Supplementary Note: Substitutions in a nanobody directed at an acyl carrier protein from Bacteroidota

Target, acyl carrier protein from Bacteroidota (possibly one domain of it): MDKSQKLDEVMALALSVPLEEINDDLAYQSIPEWDSMSHMVLMTELETAFGISIETDDMLEMNTMPKVREILQKYGVMQTN
Starting nanobody, numbered sequentially from its first residue like the target: DVQLVESGGGLVQPGGSLRLSCAASGDFSILFEMGWYRQAPGKQRELVATILVLGTTDYADSVKGRFTISRDNAKNTVYLQMNSLRPEDTAVYYCNAEVLGRGEPPEDYWGQGTLVTVSS

This is the structural model for those sequences.
């Protein structure tokens, strides 16, 4: 399975939104479902799904879909495109 | 602990169809990824198809257009519909599931396998 497809489904599950809401325009506070509380839940769900421990500074930077993918590449769990 | 039980294998003529099922049971939170792998005699186990919890699918090139993977999340069951079967599809088919737990790395589980034989 493409790791980007896995990421999209994790995002949709964690934010409780349809998979169609997961696109390159999705960002922190771009939809009401992605706020400060759900962001911390989302970070925990990403750690679980990819088997990694994300540093706090990186969690704060993961506020758009492109940045989420970029930082997950840093942790070795995302394919380069 | 998670158990995967495959069924639906058997002997079929070329061009025929089979439907495999794999039911998951046990103590798990989320069956995030389920899939089918196969191993023919003398060959390495290879991916056939996978499906994620929300329905995203992926197929090996050799089976695209002939096989369809699906899942029923209410029954914790994954299916593989195999059409236009060829002798090259002869293999033991294994069910795989990736289970997510809170605060734990993902865990993979495997079924015991079900034999599919495609022969005249």
């Amino acid at each position: 399975m493409d790791k980007s497809q896995k990421l999209d489904e994790v995002m949709a599950l964690a934010l409780s939104v349809p998979l169609e809401e997961i696109n390159d325009d999705l960002a922190y506070q771009s939809i009401p479902e992605w706020d400060s509380m759900s962001h911390m839940v989302l970070m925990t769900e990403l750690e679980t799904a990819f088997g990694i421990s994300i540093e706090t500074d990186d969690m704060l930077e993961m506020n758009t879909m492109p940045k989420v993918r970029e930082i997950l590449q840093k942790y070795g769990v995302m394919q380069t495109n | 602990d998670v158990q995967l039980v495959e069924s639906g294998g058997g002997l079929v003529q070329p061009g025929g169809s089979l439907r495999l099922s794999c039911a998951a049971s046990g103590d798990f939170s989320i069956l995030f990824e389920m899939g089918w792998y196969r191993q023919a005699p003398g060959k390495q186990r290879e991916l056939v198809a996978t499906i994620l919890v929300l329905g995203t699918t992926d197929y090996a090139d050799s089976v695209k257009g002939r096989f369809t993977i699906s899942r029923d999340n209410a029954k914790n069951t994954v299916y593989l519909q195999m059409n236009s079967l060829r002798p090259e599809d002869t293999a033991v088919y294994y069910c795989n599931a990736e289970v997510l737990g809170r605060g734990e790395p993902p865990e993979d589980y495997w079924g015991q396998g079900t034999l599919v034989t495609v022969s005249s």

The structures and binding effects described here were all computed, and none was measured in an experiment.

The first candidate combined F32D in CDR1, T57Y in CDR2 and P106K in CDR3, and was predicted to be damaging. In the starting nanobody, Phe32 lay against Lys6, Glu9, Val10 and Leu13 of the target, while Thr57 only grazed Met1 and Gln5, and Pro106 made slight contact with Thr48, Ala49 and Gly51. The model gave no reliable placement for the altered nanobody, so its new contacts are unknown. Asp32 probably suited this spot poorly, since it put a negative charge where Phe32 had met Glu9, but the three substitutions were not separated. The starting nanobody remained the running best.

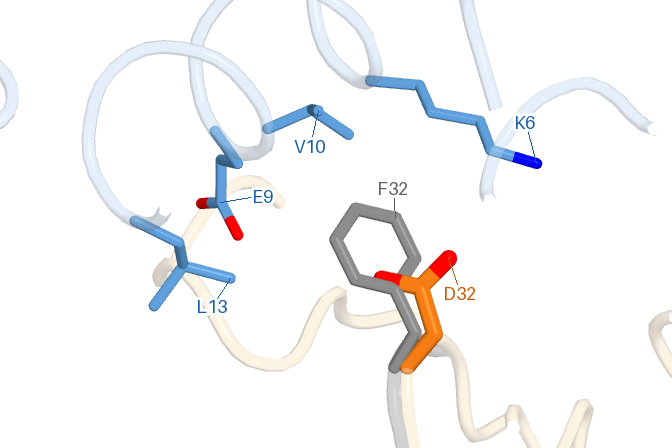
Close-up of F32D laid onto the earlier design's pose, with the old side chain in gray, the new one in orange and the target's Lys6, Glu9, Val10 and Leu13 in blue. Each close-up shows one of several predicted models, with close polar atoms joined by dashes; the discussion ignores those that don't recur across predictions.

The next candidate carried I51L and D58Y in CDR2 with E98Q in CDR3. It was expected to reduce affinity. Before the change, Ile51 lightly met the target's Met1, Asp58 rested against the same residue, and Glu98 formed a salt bridge with Lys6. No dependable pose was obtained afterwards. Gln98 is uncharged and could not have kept that salt bridge, which may explain part of the loss, although Leu51 and Tyr58 could have contributed as well. None of the three was carried forward.

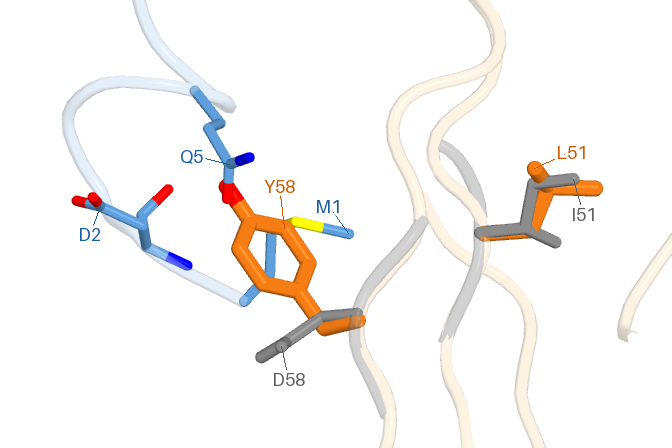
Close-up of I51L and D58Y laid onto the earlier design's pose, with the target's Met1, Asp2 and Gln5.

L100I, in CDR3, was then tried alone and was predicted to be tolerated, with affinity about unchanged. Leu100 had sat against Ala49 of the target; Ile100 kept that contact and also reached Thr48. The two side chains are equally nonpolar and similar in size, which probably accounts for the small effect. The running best kept Leu100.

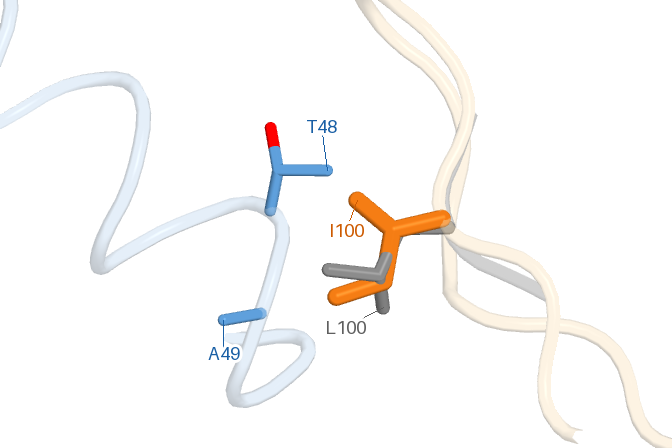
Close-up of L100I beside the target's Thr48 and Ala49.

Another single substitution, P106Y in CDR3, was predicted to be damaging. Pro106 had made only slight contact with Thr48, Ala49 and Gly51 of the target, and the model could not place the Tyr106 variant with confidence. The larger aromatic ring may have been too bulky for this spot, though without a trustworthy pose that remains an inference. Pro106 was retained.

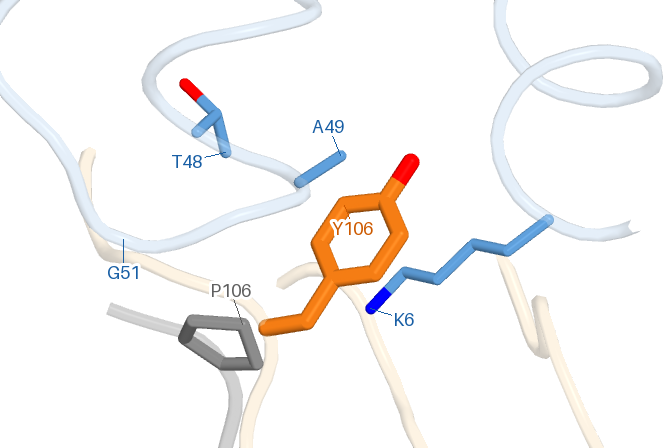
Close-up of P106Y with the target's Lys6, Thr48, Ala49 and Gly51.

I51L returned in the following candidate, now alongside G101E and P105R in CDR3, and the set was expected to reduce affinity. The residues replaced had all been peripheral: Ile51 touched Met1 of the target lightly, Gly101 did the same with Thr48, and Pro105 with Gly51. The new interface was not resolved with any confidence. Glu101 and Arg105 introduced large charged side chains beside target residues that carry no side-chain charge, a possible reason for the loss, but no single substitution can be blamed. The running best was unchanged.

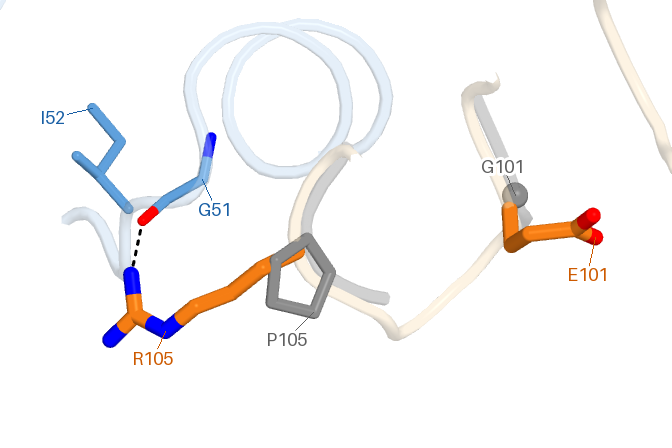
Close-up of G101E and P105R with the target's Gly51 and Ile52.

F32D was also tested again, this time with L52N and G55Y in CDR2, and this candidate too was predicted to be damaging. Phe32 had covered Lys6, Glu9, Val10 and Leu13 of the target, Leu52 had rested on Met1 and Glu9, and the backbone of Gly55 had hydrogen-bonded to Glu9. None of these contacts could be confirmed in the variant, whose pose was uncertain. Asp32 and Asn52 both replaced nonpolar side chains with polar ones, which probably weakened the nonpolar part of the interface; the share due to Tyr55 is unknown. All three were set aside.

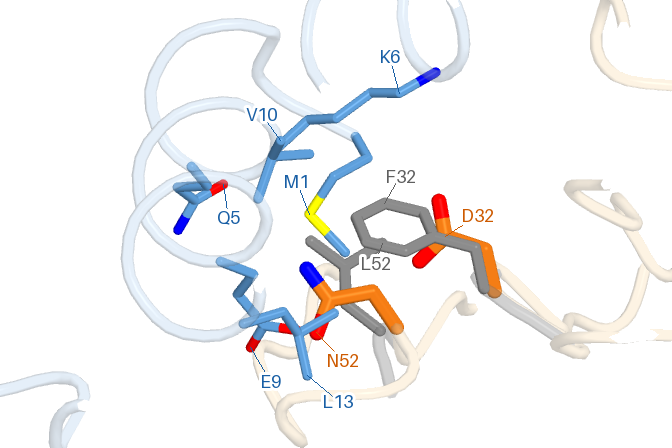
Close-up of F32D and L52N laid onto the earlier design's pose, with the target's Met1, Gln5, Lys6, Glu9, Val10 and Leu13.

T50E, in CDR2, came next and was predicted to be neutral. Thr50 had only skimmed the target's Met1, whereas the side chain of Glu50 hydrogen-bonded to the backbone of Met1 and lay against that residue. The added contacts would suggest a gain, so they do not explain why the prediction stayed level. Thr50 was kept.

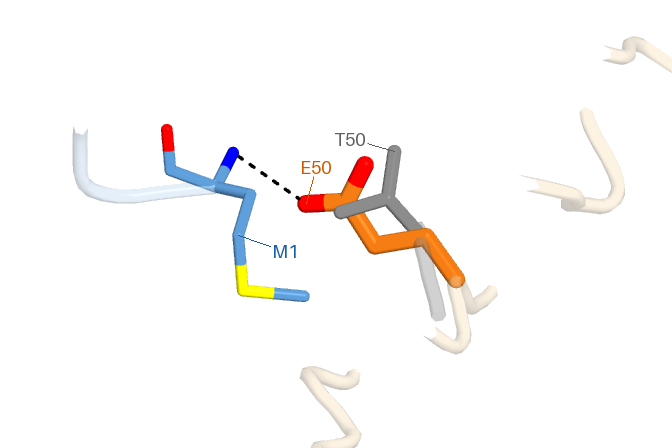
Close-up of T50E beside the target's Met1.

In CDR3, G101N was predicted to be advantageous, and it entered the running best. Both Gly101 and Asn101 touched Thr48 of the target only lightly, so the contacts offer no explanation for the improvement.

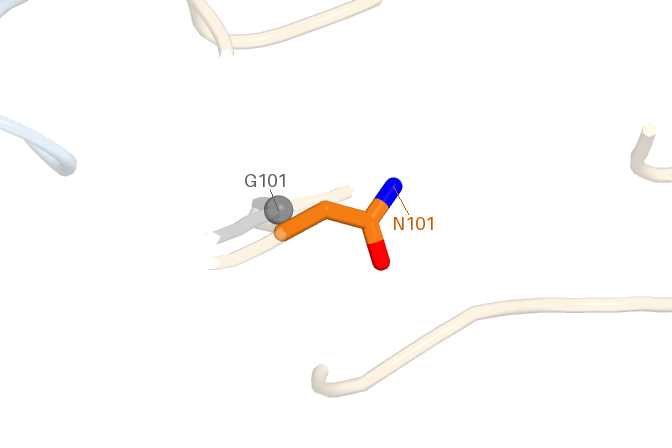
Close-up of G101N, with no target residue close enough to be drawn.

D108Y, further along CDR3, was likewise expected to enhance affinity and was carried forward beside Asn101. Neither Asp108 nor Tyr108 had a lasting contact with the target. One possible reason is electrostatic: the target is rich in acidic residues, so removing a negative charge from the nanobody could have eased long-range repulsion.

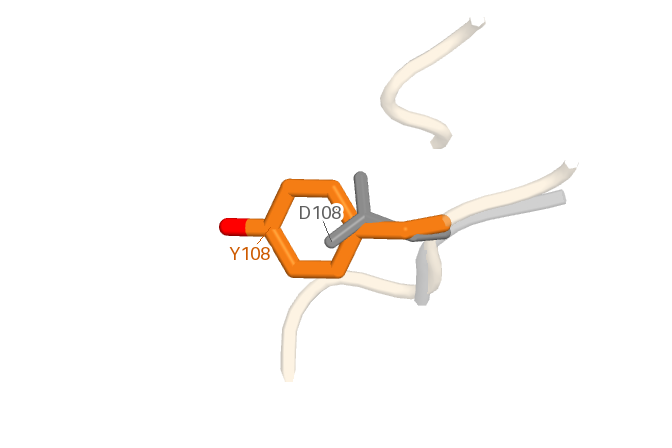
Close-up of D108Y, with no target residue close enough to be drawn.

The next candidate joined V53R in CDR2 to E104S and E107Q in CDR3, and its predicted affinity was higher. At position 53 the backbone hydrogen bond to the target's Glu9 persisted, and Arg53, unlike Val53, was also seen against Leu13. Ser104 touched Thr48 as lightly as Glu104 had, and position 107 lacked a steady contact before and after. The set made the nanobody less negative, which may suit an acidic target, but the gain cannot be assigned to any one member. All three joined the running best.

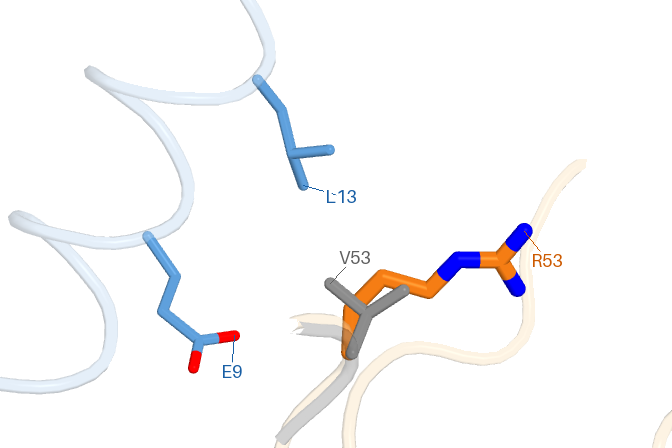
Close-up of V53R with the target's Glu9 and Leu13.

R102P, in CDR3, was predicted to be tolerated, leaving affinity about where it was. Arg102 had formed a salt bridge with Glu45 of the target; Pro102 could not, and made only a slight contact with Thr48. The salt bridge therefore seems to have contributed little overall to the predicted binding. Arg102 stayed in the running best.

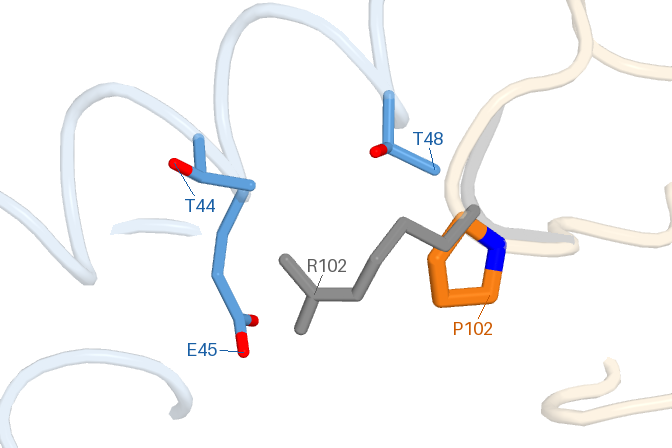
Close-up of R102P with the target's Thr44, Glu45 and Thr48.

I51M and D58H in CDR2 were then combined with P105G in CDR3, and the candidate was predicted to be about equal to the running best. Met51 lost the light contact that Ile51 had made with the target's Met1, while His58 still rested against Met1 as Asp58 had. Gly105 kept the slight touch on Gly51 and added one on Thr48. With the contacts so little altered, a level result is unsurprising, although opposing small effects could be hidden within the set. None was adopted.

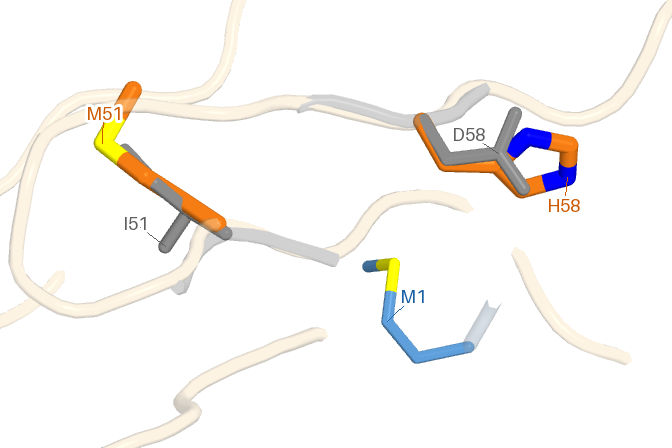
Close-up of I51M and D58H beside the target's Met1.

The following candidate brought together E33D in CDR1, D58N in CDR2 and R102P in CDR3. This combination was predicted to be advantageous and became the running best. Asp33 settled against the target's Met1, which Glu33 had only brushed. Asn58 gave up its predecessor's contact with Met1 for a hydrogen bond to Gln5, and Leu52 also lost its contact with Met1. Pro102 again replaced the salt bridge to Glu45 with a light touch on Thr48. Because R102P alone had been neutral in the same background, the improvement probably came from E33D, D58N or the two together.

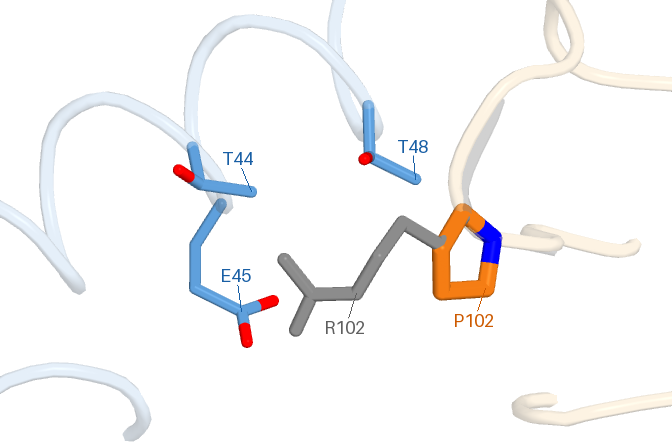
Close-up of R102P with the target's Thr44, Glu45 and Thr48.

D33N tested position 33 by itself and was predicted to be severely damaging. Asp33 had lain against Met1 of the target, and with Asn33 the model no longer offered a credible pose. Asn is close to Asp in size but has no charge, so the negative charge at this position seems to matter, though the contact with Met1 does not show how. Asp33 was kept.

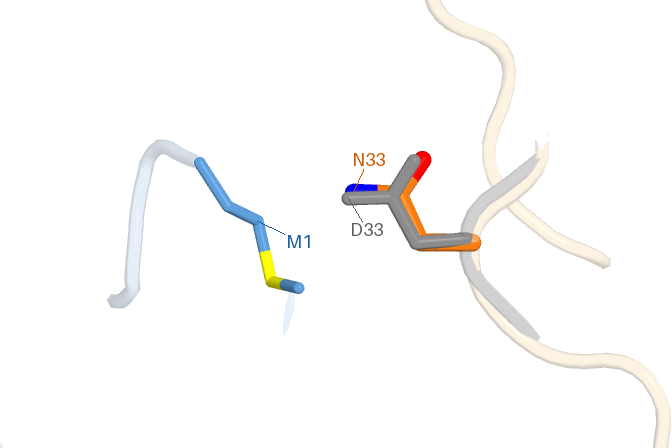
Close-up of D33N laid onto the earlier design's pose, with the target's Met1.

L54I and T56L in CDR2, together with S104N in CDR3, were expected to reduce affinity greatly. Leu54 had sat against Glu9 and Leu13 of the target, with its backbone hydrogen-bonded to Glu9. Thr56 had hydrogen-bonded to Glu9 through both backbone and side chain while resting on Gln5, and Ser104 had touched Thr48 lightly. The variant's binding pose was unreliable. Leu56 cannot form a side-chain hydrogen bond, a likely contributor, but the effects of Ile54 and Asn104 were not isolated. The running best stood.

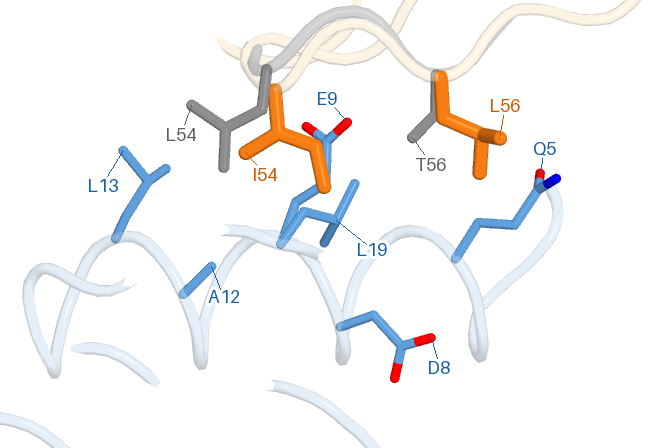
Close-up of L54I and T56L laid onto the earlier design's pose, with the target's Gln5, Asp8, Glu9, Ala12, Leu13 and Leu19.

R53I, T56S and S104R formed another mixed set across CDR2 and CDR3, and it was predicted to be damaging. Ile53 kept the backbone hydrogen bond to the target's Glu9 but lost the contact with Leu13, and Phe32 lost its own contact with Leu13. Ser56 preserved every contact of Thr56, as expected for another small hydroxyl side chain, and Arg104 still met Thr48 only in passing. Weaker nonpolar cover over Leu13 may have contributed to the result. The earlier residues were all retained.

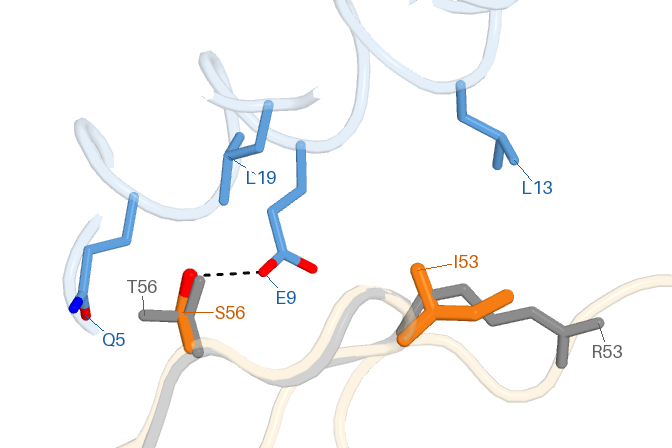
Close-up of R53I and T56S with the target's Gln5, Glu9, Leu13 and Leu19.

The last candidate carried R53L and G55P in CDR2 with S104W in CDR3, and a large loss of affinity was predicted. Arg53 and Gly55 had each hydrogen-bonded to the target's Glu9 through the backbone, Arg53 had also covered Leu13, and Ser104 had grazed Thr48. No firm pose emerged for the variant. Proline has no backbone N–H and is rigid, so Pro55 may have disturbed this stretch of CDR2, but Leu53 and Trp104 were changed at the same time. The running best was left as it stood.

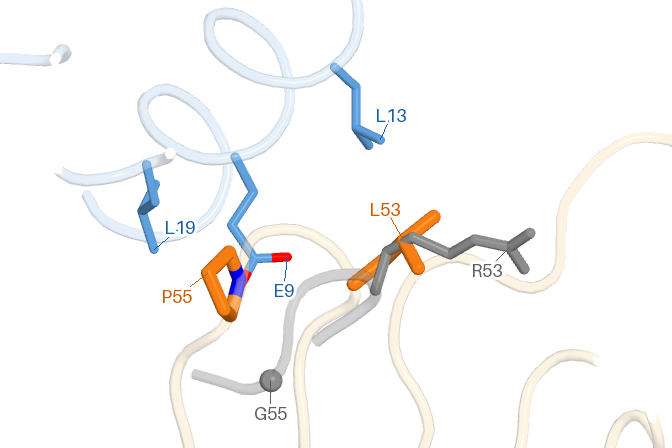
Close-up of R53L and G55P laid onto the earlier design's pose, with the target's Glu9, Leu13 and Leu19.

The overall best design therefore carried E33D, V53R, D58N, G101N, R102P, E104S, E107Q and D108Y, and its affinity was predicted to be far higher than that of the starting nanobody: DVQLVESGGGLVQPGGSLRLSCAASGDFSILFDMGWYRQAPGKQRELVATILRLGTTNYADSVKGRFTISRDNAKNTVYLQMNSLRPEDTAVYYCNAEVLNPGSPPQYYWGQGTLVTVSS

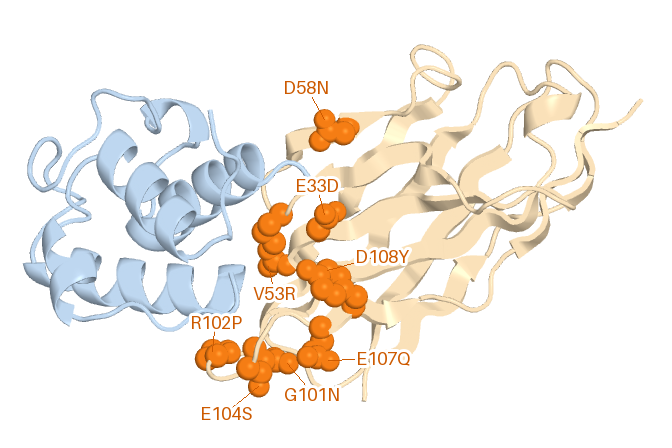
The whole final complex, with the target in pale blue, the binder in pale orange and the side chains that differ from the start as orange spheres.

The predictions favored a binder that covered the target's Lys6, Glu9, Val10 and Leu13 with a nonpolar aromatic side chain at position 32; both sets containing Asp32 were damaging. They also favored keeping the CDR2 stretch from 53 to 56, which hydrogen-bonded to Glu9 largely through its backbone. Within it, Arg53 belonged to a favorable set, and the sets that replaced it with Ile or Leu did worse. Leu54 and Gly55 were best left alone, and position 56 called for a small hydroxyl side chain, since Ser preserved the contacts of Thr; these points rest on combined substitutions.

Around Met1 and Gln5, an acidic residue at position 33 was favored, and losing its charge was the clearest single harm. Asn58 was a reasonable choice for reaching Gln5, although its benefit was never separated from that of Asp33. In CDR3, Glu98 was worth keeping for its salt bridge with Lys6, and position 100 accepted either Leu or Ile against Ala49. Pro106, which lay against Phe50 in the final model, was better not exchanged for Tyr, and probably not for Lys.

Away from the closest contacts, Asn101 and Tyr108 were each favored on their own, and fewer negative charges at 104, 107 and 108 accompanied predicted gains. That was no license to add positive charge anywhere, because sets with Lys106, Arg105 or Arg104 were damaging. What to avoid, then, was polar replacement of Phe32, loss of charge at position 33, and disruption of the CDR2 stretch facing Glu9.